# Fitting a nanobody to a bacterial S4 domain

The surface this nanobody covers is made of a short helix, the exposed edge of a neighboring strand and the loops around them. It belongs to a bacterial RNA-binding S4 domain-containing protein.

Target sequence: MPSTQPITEDYIKLDSFLKWQNLVDTGGAAKQMIQDGEIRVNGKIETRRGRKLVKGDKVTFKGKTLTVEI

Starting nanobody: QVQLQESGGGLVQPGSSLRLSCAASGFTIGETNMAWVRQAPGKGPEWVSSIHGGKGNTWYATSVKGRFSISRDNPSKTLYLQMNSLRPEDSAVYYCARGAITSSGIFRVYRGQGTQVTVSS

In silico complex, binder last:
Amino acid sequence: MPSTQPITEDYIKLDSFLKWQNLVDTGGAAKQMIQDGEIRVNGKIETRRGRKLVKGDKVTFKGKTLTVEI
Amino acid sequence: QVQLQESGGGLVQPGSSLRLSCAASGFTIGETNMAWVRQAPGKGPEWVSSIHGGKGNTWYATSVKGRFSISRDNPSKTLYLQMNSLRPEDSAVYYCARGAITSSGIFRVYRGQGTQVTVSS
Repeated sequence: MPSTQPITEDYIKLDSFLKWQNLVDTGGAAKQMIQDGEIRVNGKIETRRGRKLVKGDKVTFKGKTLTVEI
Repeated sequence: QVQLQESGGGLVQPGSSLRLSCAASGFTIGETNMAWVRQAPGKGPEWVSSIHGGKGNTWYATSVKGRFSISRDNPSKTLYLQMNSLRPEDSAVYYCARGAITSSGIFRVYRGQGTQVTVSS
């Protein structure tokens, strides 16, 4: 059953995802990791902190891949 | 089963304060990463604050830093968002969220039904 929530597209920004998953200690560390090309989204290096992650996106960092299911 | 129930929203004037609460059940709140997410009409969701499991490190979006404070009370299984110096642009439905990673590597988000905050002069 689809949610009755007001959200038309559910997403989380990449930097928020890294911070929420306790993958970095600070916002500066998240920025640096992304800008240094340490993060892949769907197999491609992603350098934008504001990249919108939606259901089904795969985030790879430090040899681990997580599938986003929002 | 995971359940999240937000409360404490309302209609207030600019400059006011509100404290949101989120009653949680079905998991150990102090061992999981929790967040507050807001969504205004016609806008995408904004992840405004989180508190990490264990040590309780916190994070805030630039738009609310210095004005909002996230906290939790593990014995009462309650997550809080103290919102000070409220502005009209803070008007939104605020959701309590919990993220979990399954054994198969899926990051899943659980949210409550939300509580409406309206800041209007």

Numbering runs sequentially along each chain, without an antibody scheme. The target's helix presents Trp20 and Gln21, while its strand runs from Thr65 to Glu69. The binder meets them with its three variable loops, CDR1 to CDR3, and part of its framework.

Every structure and outcome here comes from computation, with no measured affinities behind it. Each variant changes the binder and is compared with the current lead, the best design so far.

## The loops around the helix and strand

What does Ile101Leu do to predicted binding? Nothing. Both side chains rest against target Leu66 from CDR3, so these equally sized hydrophobic residues appear roughly interchangeable. The current lead keeps isoleucine.

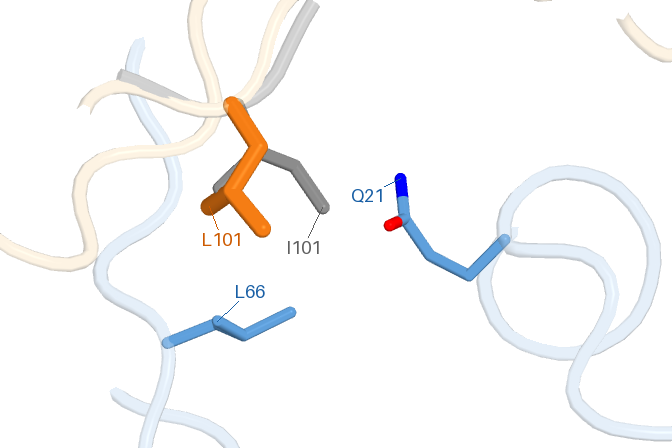
Ile101Leu beside target Gln21 and Leu66, with the old side chain gray, the new one orange and the target's residues blue. Here and below, any dashes link polar atoms that lie close in one sampled model; some don't hold up in repeat predictions, and the text doesn't count them.

Does combining Asn33Tyr, Gly99Asp and Ile106Leu make a better binder? No, it is predicted to be poorer. In the current lead, Asn33 hydrogen-bonds to the backbone of target Trp20, Gly99 grazes that tryptophan, and Ile106 lies against target Glu69. The variant has no reliable modelled placement. Added bulk or charge near the helix could be responsible, but the changes cannot be separated.

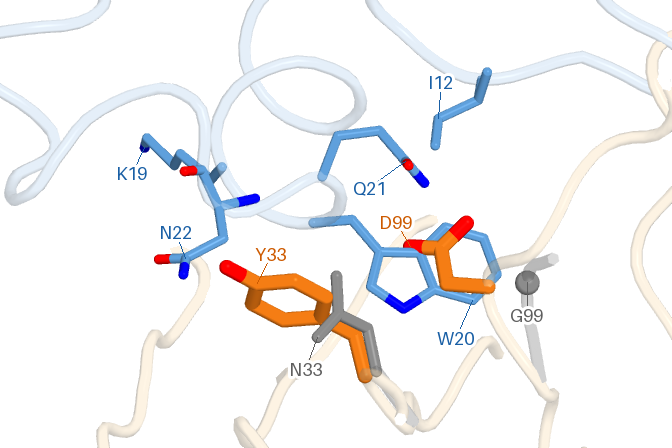
Asn33Tyr and Gly99Asp laid onto the earlier pose, near target Lys19, Trp20, Gln21 and Asn22.

Where does the trio Ala35Val, His52Tyr and Phe107Leu belong: stronger, weaker or unchanged? Weaker, by prediction. Before the changes, Ala35 touches target Trp20, His52 hydrogen-bonds to target Lys19 and Asn22, and Phe107 nestles among target Phe17, Trp20 and Gln21. Resizing all three may spoil the fit around the helix, though the new arrangement is too uncertain to tell.

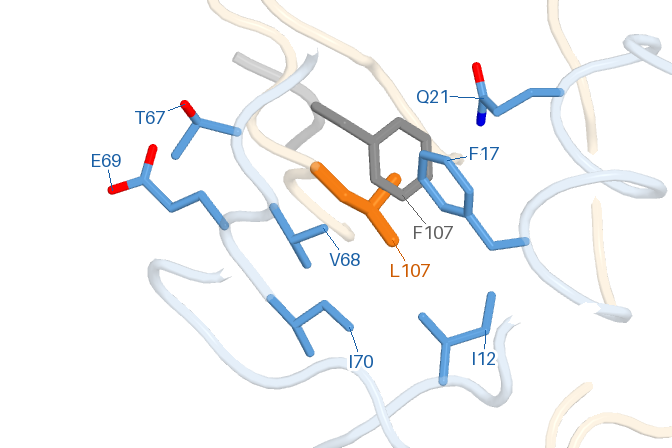
Phe107Leu laid onto the earlier pose, with target Phe17, Gln21 and Thr67 through Ile70.

Is it true that Asn33Asp, Phe107Tyr and Arg108Thr together impair recognition? True, in the prediction. They put a negative charge by the backbone of target Trp20, add a hydroxyl to a closely packed ring and remove the salt bridge to target Glu69. Any of these could cost something, and no dependable structure emerges to distinguish them.

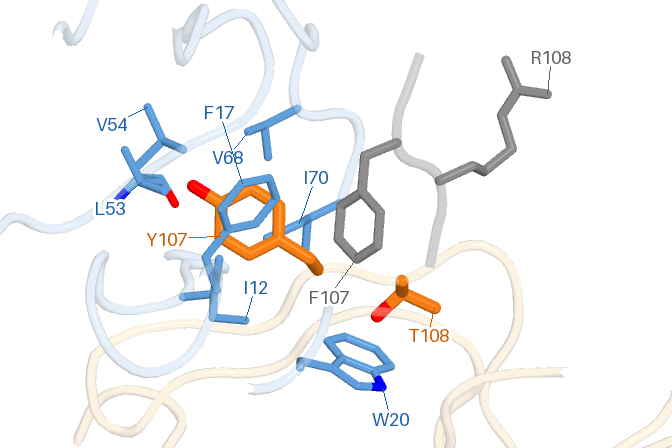
Phe107Tyr and Arg108Thr laid onto the earlier pose, with target residues including Phe17, Trp20, Val68 and Ile70.

## CDR2 and CDR3 on either side of the helix

How does Lys55Ser look for binding? Promising: predicted binding improves, and this becomes the current lead. The CDR2 lysine has no lasting partner, whereas serine brushes target Asn22. Binder Asn33 gains a hydrogen bond to target Gln21. Binder Trp59 meets target Asp25 and takes over from His52 in bonding to the backbone of target Lys19. The benefit may therefore come through neighboring residues.

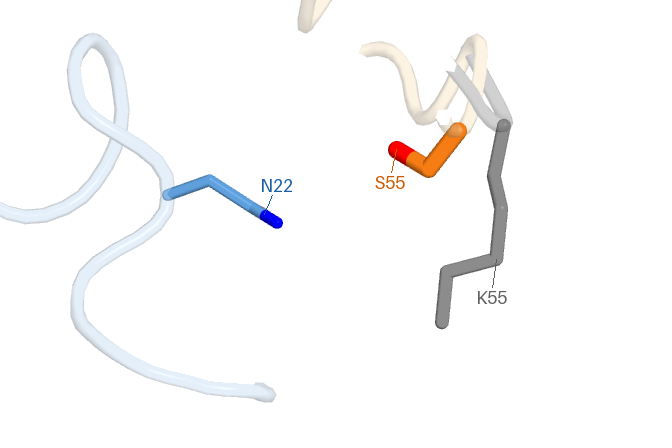
Lys55Ser beside target Asn22.

Does Ile101Trp hold the target more firmly? No, far less firmly, according to the prediction. Isoleucine fits against target Leu66, while the tryptophan variant cannot be placed with confidence. Since leucine is tolerated, the large indole ring probably exceeds the available room.

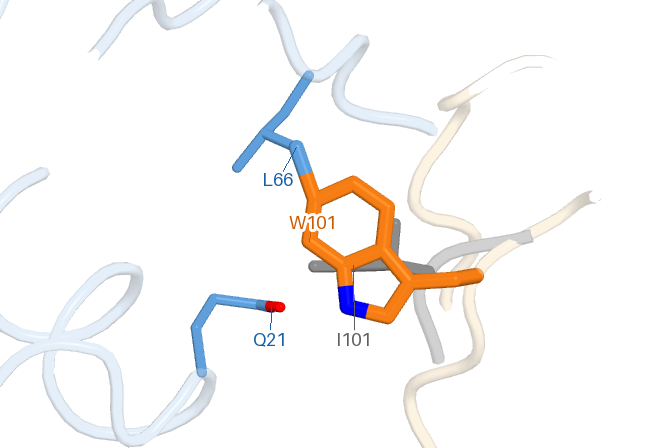
Ile101Trp beside target Gln21 and Leu66.

Which word sums up the predicted effect of Ser55Asn, Ala100Thr and Arg108Lys? Improvement, and all three carry forward. Position 55 still skims target Asn22, position 100 loses its faint contact with target Gln21, and lysine only grazes target Glu69 where arginine formed a salt bridge. Meanwhile, binder Ile101 gains packing against target Gln21. That may help, but no single change can take the credit.

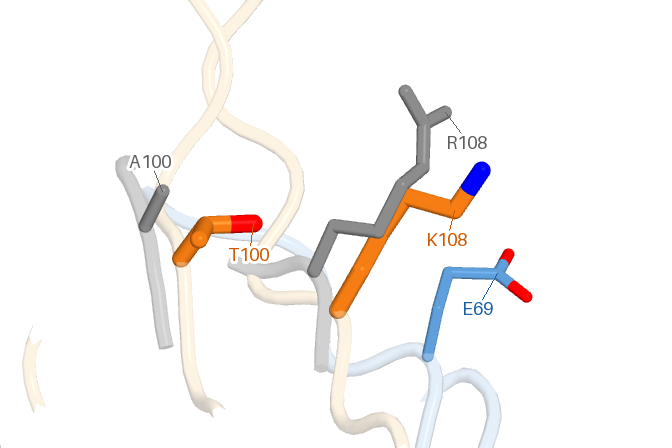
Arg108Lys and Ala100Thr, shown with target Glu69.

Is the Phe107Thr variant a better binder than the current lead? No, it is predicted to be far poorer. Phenylalanine contacts target Phe17, Trp20, Gln21 and Val68, while its backbone pairs with target Thr67 and Glu69. With threonine, no trustworthy complex emerges. A small polar side chain presumably cannot fill this space between helix and strand.

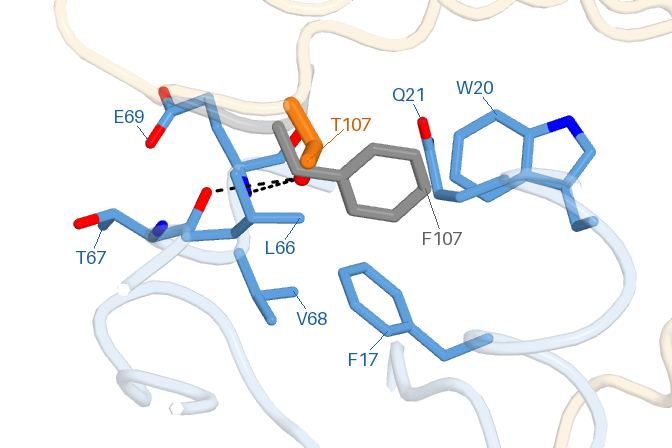
Phe107Thr among target Phe17, Trp20, Gln21 and Leu66 through Glu69.

Does Ile106Thr count as stronger, weaker or no change? Weaker, as modelled. Both residues lie against target Glu69, so the local contact explains little. Elsewhere, among other shifts, binder Asn33 loses its bond to target Gln21 and binder Trp47 leaves target Ser16, suggesting a subtly different seating.

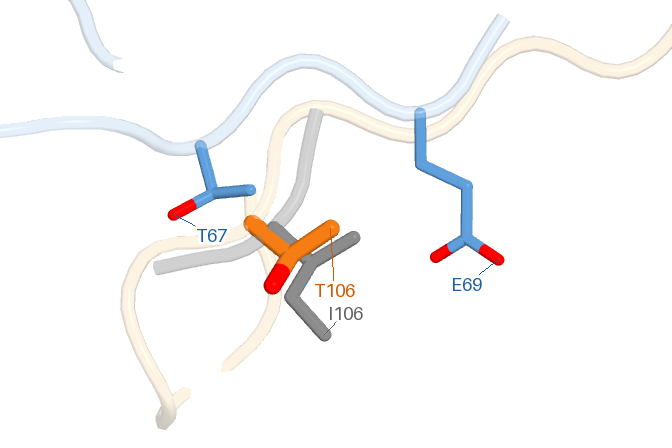
Ile106Thr beside target Thr67 and Glu69.

## Facing the target's Trp20 and Gln21

Would Asn33Thr impair recognition? Yes, the predicted impairment is large. This CDR1 asparagine packs against target Gln21 and hydrogen-bonds to it, while its backbone bonds to target Trp20. Threonine merely leans on the tryptophan. Although also polar, it probably lacks the reach and geometry of the amide.

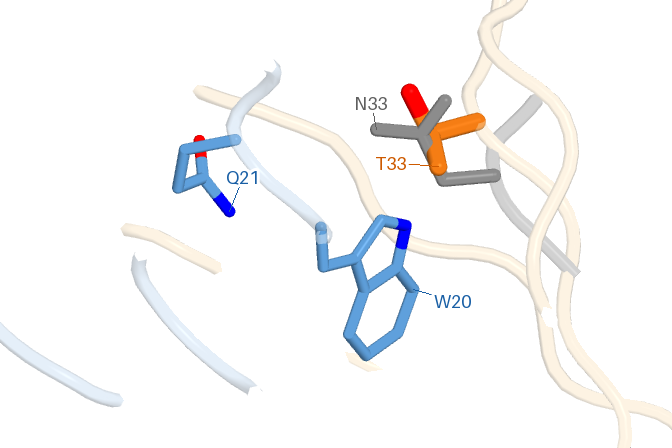
Asn33Thr beside target Trp20 and Gln21.

How do Gly99Leu, Ile101Ser and Ile106Lys look together? Very poor: predicted binding deteriorates sharply. Leucine adds bulk where glycine skims target Trp20 and Gln21, serine shortens a side chain resting on target Gln21 and Leu66, and lysine brings a positive charge near target Glu69. Any attraction from that charge seems insufficient, although without a reliable structure the blame stays unassigned.

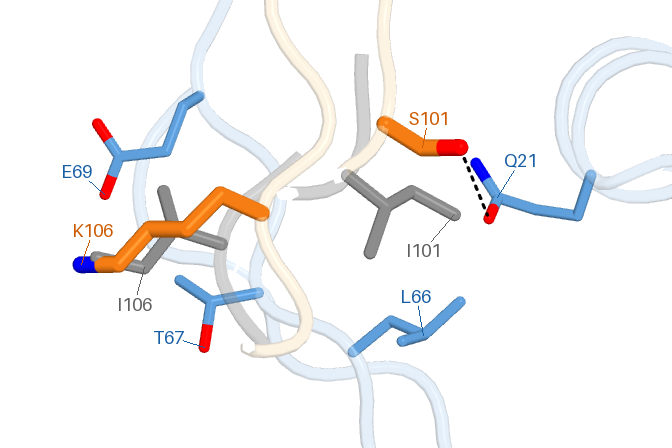
Ile101Ser and Ile106Lys with target Gln21, Leu66, Thr67 and Glu69.

What is the predicted consequence of Gly99Met? Decline, and a steep one. Methionine packs against target Trp20, which glycine only grazes. However, binder Ala97 loses that tryptophan, and binder Asn33 loses its bond to target Gln21. The new side chain seems to win its contact by displacing others.

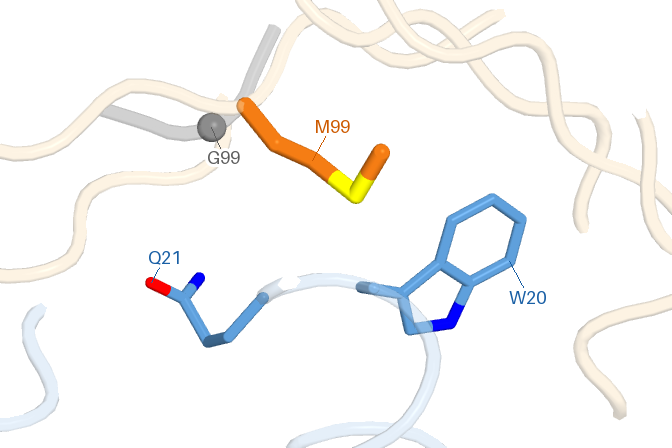
Gly99Met beside target Trp20 and Gln21.

Do His52Met, Gly99Ala and Ile101Thr add up to a better binder? No, a much poorer one is predicted. Methionine keeps the contact with target Asn22, alanine reaches target Trp20, and threonine hydrogen-bonds to target Gln21 while still touching Leu66. Each looks reasonable locally, yet binder Ala97 again loses its packing and Asn33 its hydrogen bonds. Those losses may outweigh the gains, whichever change causes them.

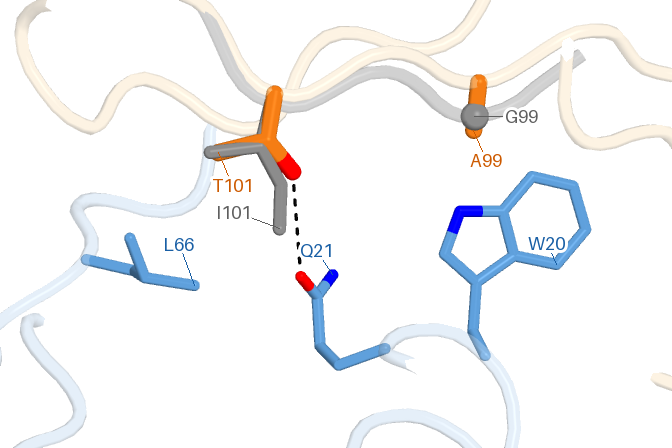
Ile101Thr and Gly99Ala with target Trp20, Gln21 and Leu66.

## Along the strand edge

Which bin suits Gly105Glu: stronger, weaker or unchanged? Weaker, the prediction says. The backbone hydrogen bond from this CDR3 position to target Thr67 survives, but glutamate finds no partner of its own. Binder Asn33 loses its bond to target Gln21, and binder Ala97 parts from target Trp20. Glycine's flexibility may help the loop settle.

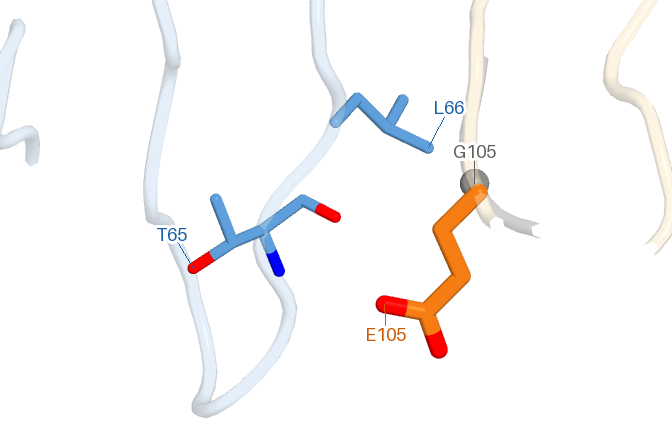
Gly105Glu beside target Thr65 and Leu66.

Is it fair to say that Gly105Met impairs recognition? Yes, recognition is expected to suffer. Methionine keeps the backbone bond and adds packing against target Lys64 and Leu66, but binder Phe107 loses target Val68 and Asn33 no longer bonds to target Gln21. With charged and hydrophobic replacements both falling behind, backbone freedom looks more valuable here than extra contact.

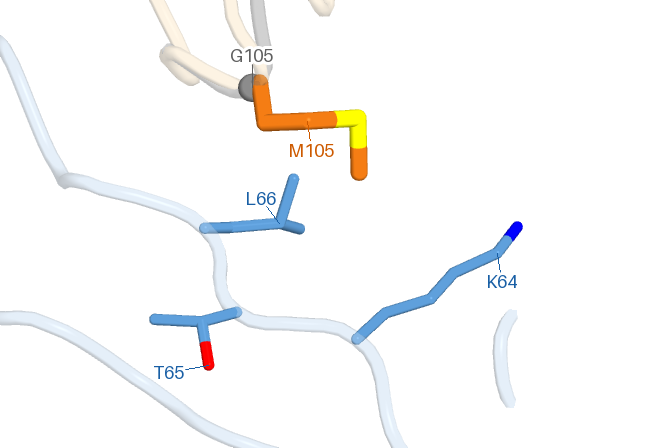
Gly105Met beside target Lys64, Thr65 and Leu66.

## Around the end of the helix

What is the binding outlook for Asn55Thr? Poor: predicted binding deteriorates. Either residue only brushes target Asn22, leaving no clear local explanation. Threonine's branching near the backbone might reshape CDR2, since binder Trp59 replaces Trp47 against target Ser16. The bond from binder Asn33 to target Gln21 also disappears.

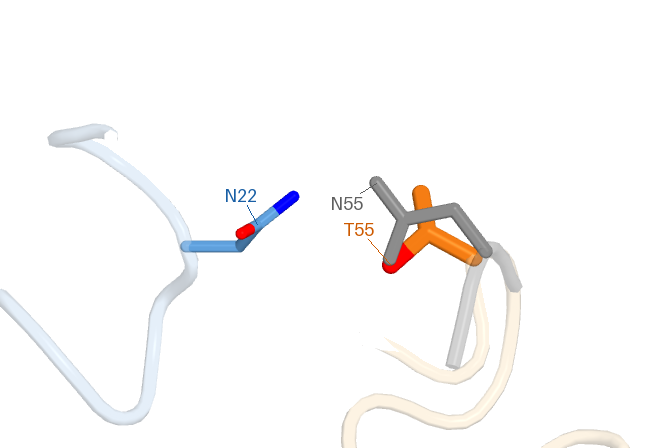
Asn55Thr beside target Asn22.

Does Gly99Leu alone leave the target bound more firmly? No, much less firmly in the prediction. Glycine sits just within reach of target Trp20 and Gln21, whereas leucine yields no credible placement. Taken with the methionine result, this suggests there is little room for a side chain against the helix.

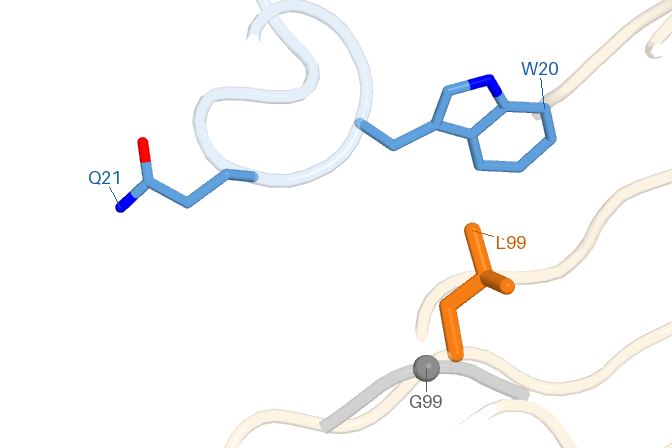
Gly99Leu beside target Trp20 and Gln21.

What verdict describes predicted binding with Ile101Thr alone? Decline. Isoleucine's packing against target Gln21 and Leu66 fades to glancing contact, and binder Asn33 loses its bond to that glutamine. Threonine seems too small or too polar for a site that accepts leucine but rejects tryptophan.

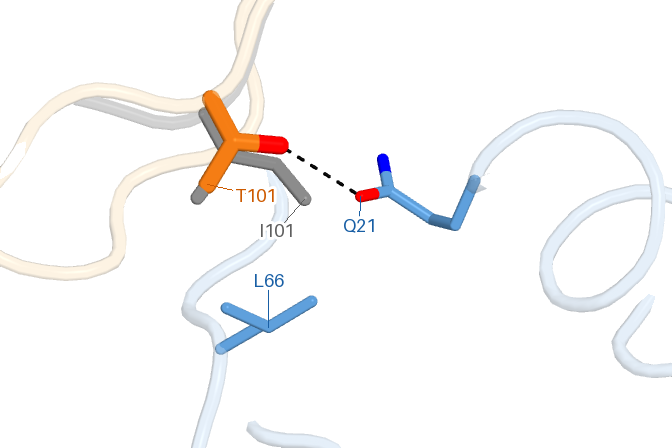
Ile101Thr beside target Gln21 and Leu66.

Is the Thr32Ser variant a better binder than the current lead? Yes, it is predicted to be better, and serine is kept. Neither CDR1 residue makes steady contact with the target. Elsewhere, binder Trp47 gains packing against target Lys19, and binder Ile106 against target Thr67. The effect is presumably indirect, and the contacts do not reveal its cause.

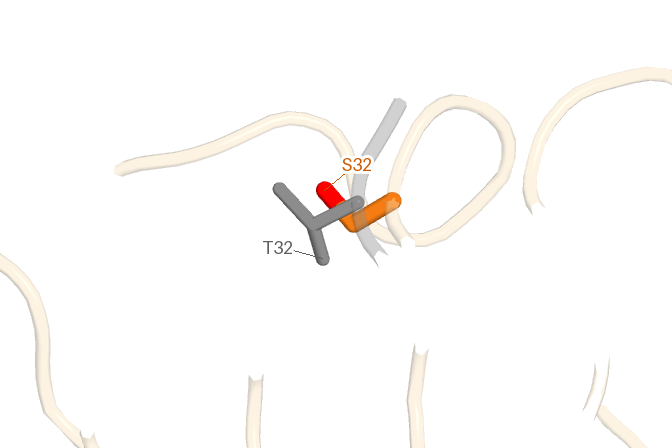
Thr32Ser, with no target residue close enough to draw.

## The whole interface

The best design overall carries Thr32Ser, Lys55Asn (by way of serine), Ala100Thr and Arg108Lys. It ranks far above the start in predicted binding, and its interface is modelled with confidence.

Final nanobody: QVQLQESGGGLVQPGSSLRLSCAASGFTIGESNMAWVRQAPGKGPEWVSSIHGGNGNTWYATSVKGRFSISRDNPSKTLYLQMNSLRPEDSAVYYCARGTITSSGIFKVYRGQGTQVTVSS

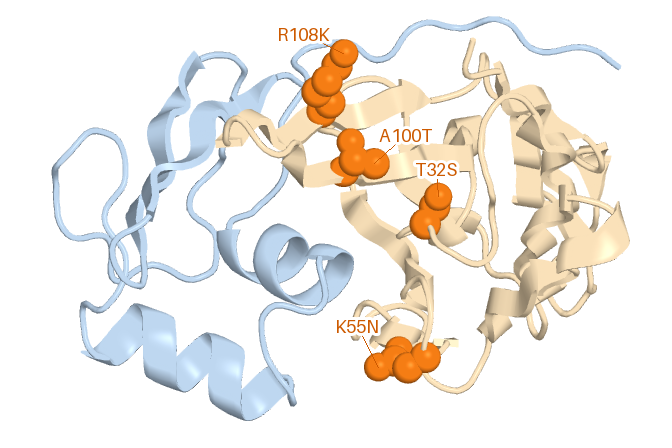
The final complex, with the target pale blue, the binder pale orange and side chains that differ from the start as orange spheres.

The predictions favor a binder that surrounds target Trp20 while pairing CDR3 with the neighboring strand. Binder Ala35, Trp47, Ser50, Ala97, Phe107 and Val109 enclose the tryptophan, and the backbones of Gly105, Phe107 and Val109 bond along target Thr67 and Glu69. Binder His52 and Trp59 cover the loop after the helix, while framework residues meet the target's N-terminal stretch, including a salt bridge from binder Arg111 to target Asp10. Many of these positions are never varied, so their preferences remain open.

Among the binder positions changed individually, the predictions favor a large hydrophobic ring at 107, a medium aliphatic side chain at 101, isoleucine over threonine at 106, and glycine at 99 and 105. They also favor asparagine at 33, whose hydrogen bond to target Gln21 repeatedly vanishes in lower-ranked variants. The salt bridge from binder position 108 appears dispensable, at least alongside the changes that accompany its loss.

The things to avoid are bulk at those glycines, an oversized or small polar residue at 101, and loss of the ring at 107. The predicted gains come from changes at the margins of the interface, with the central side chains left as they are.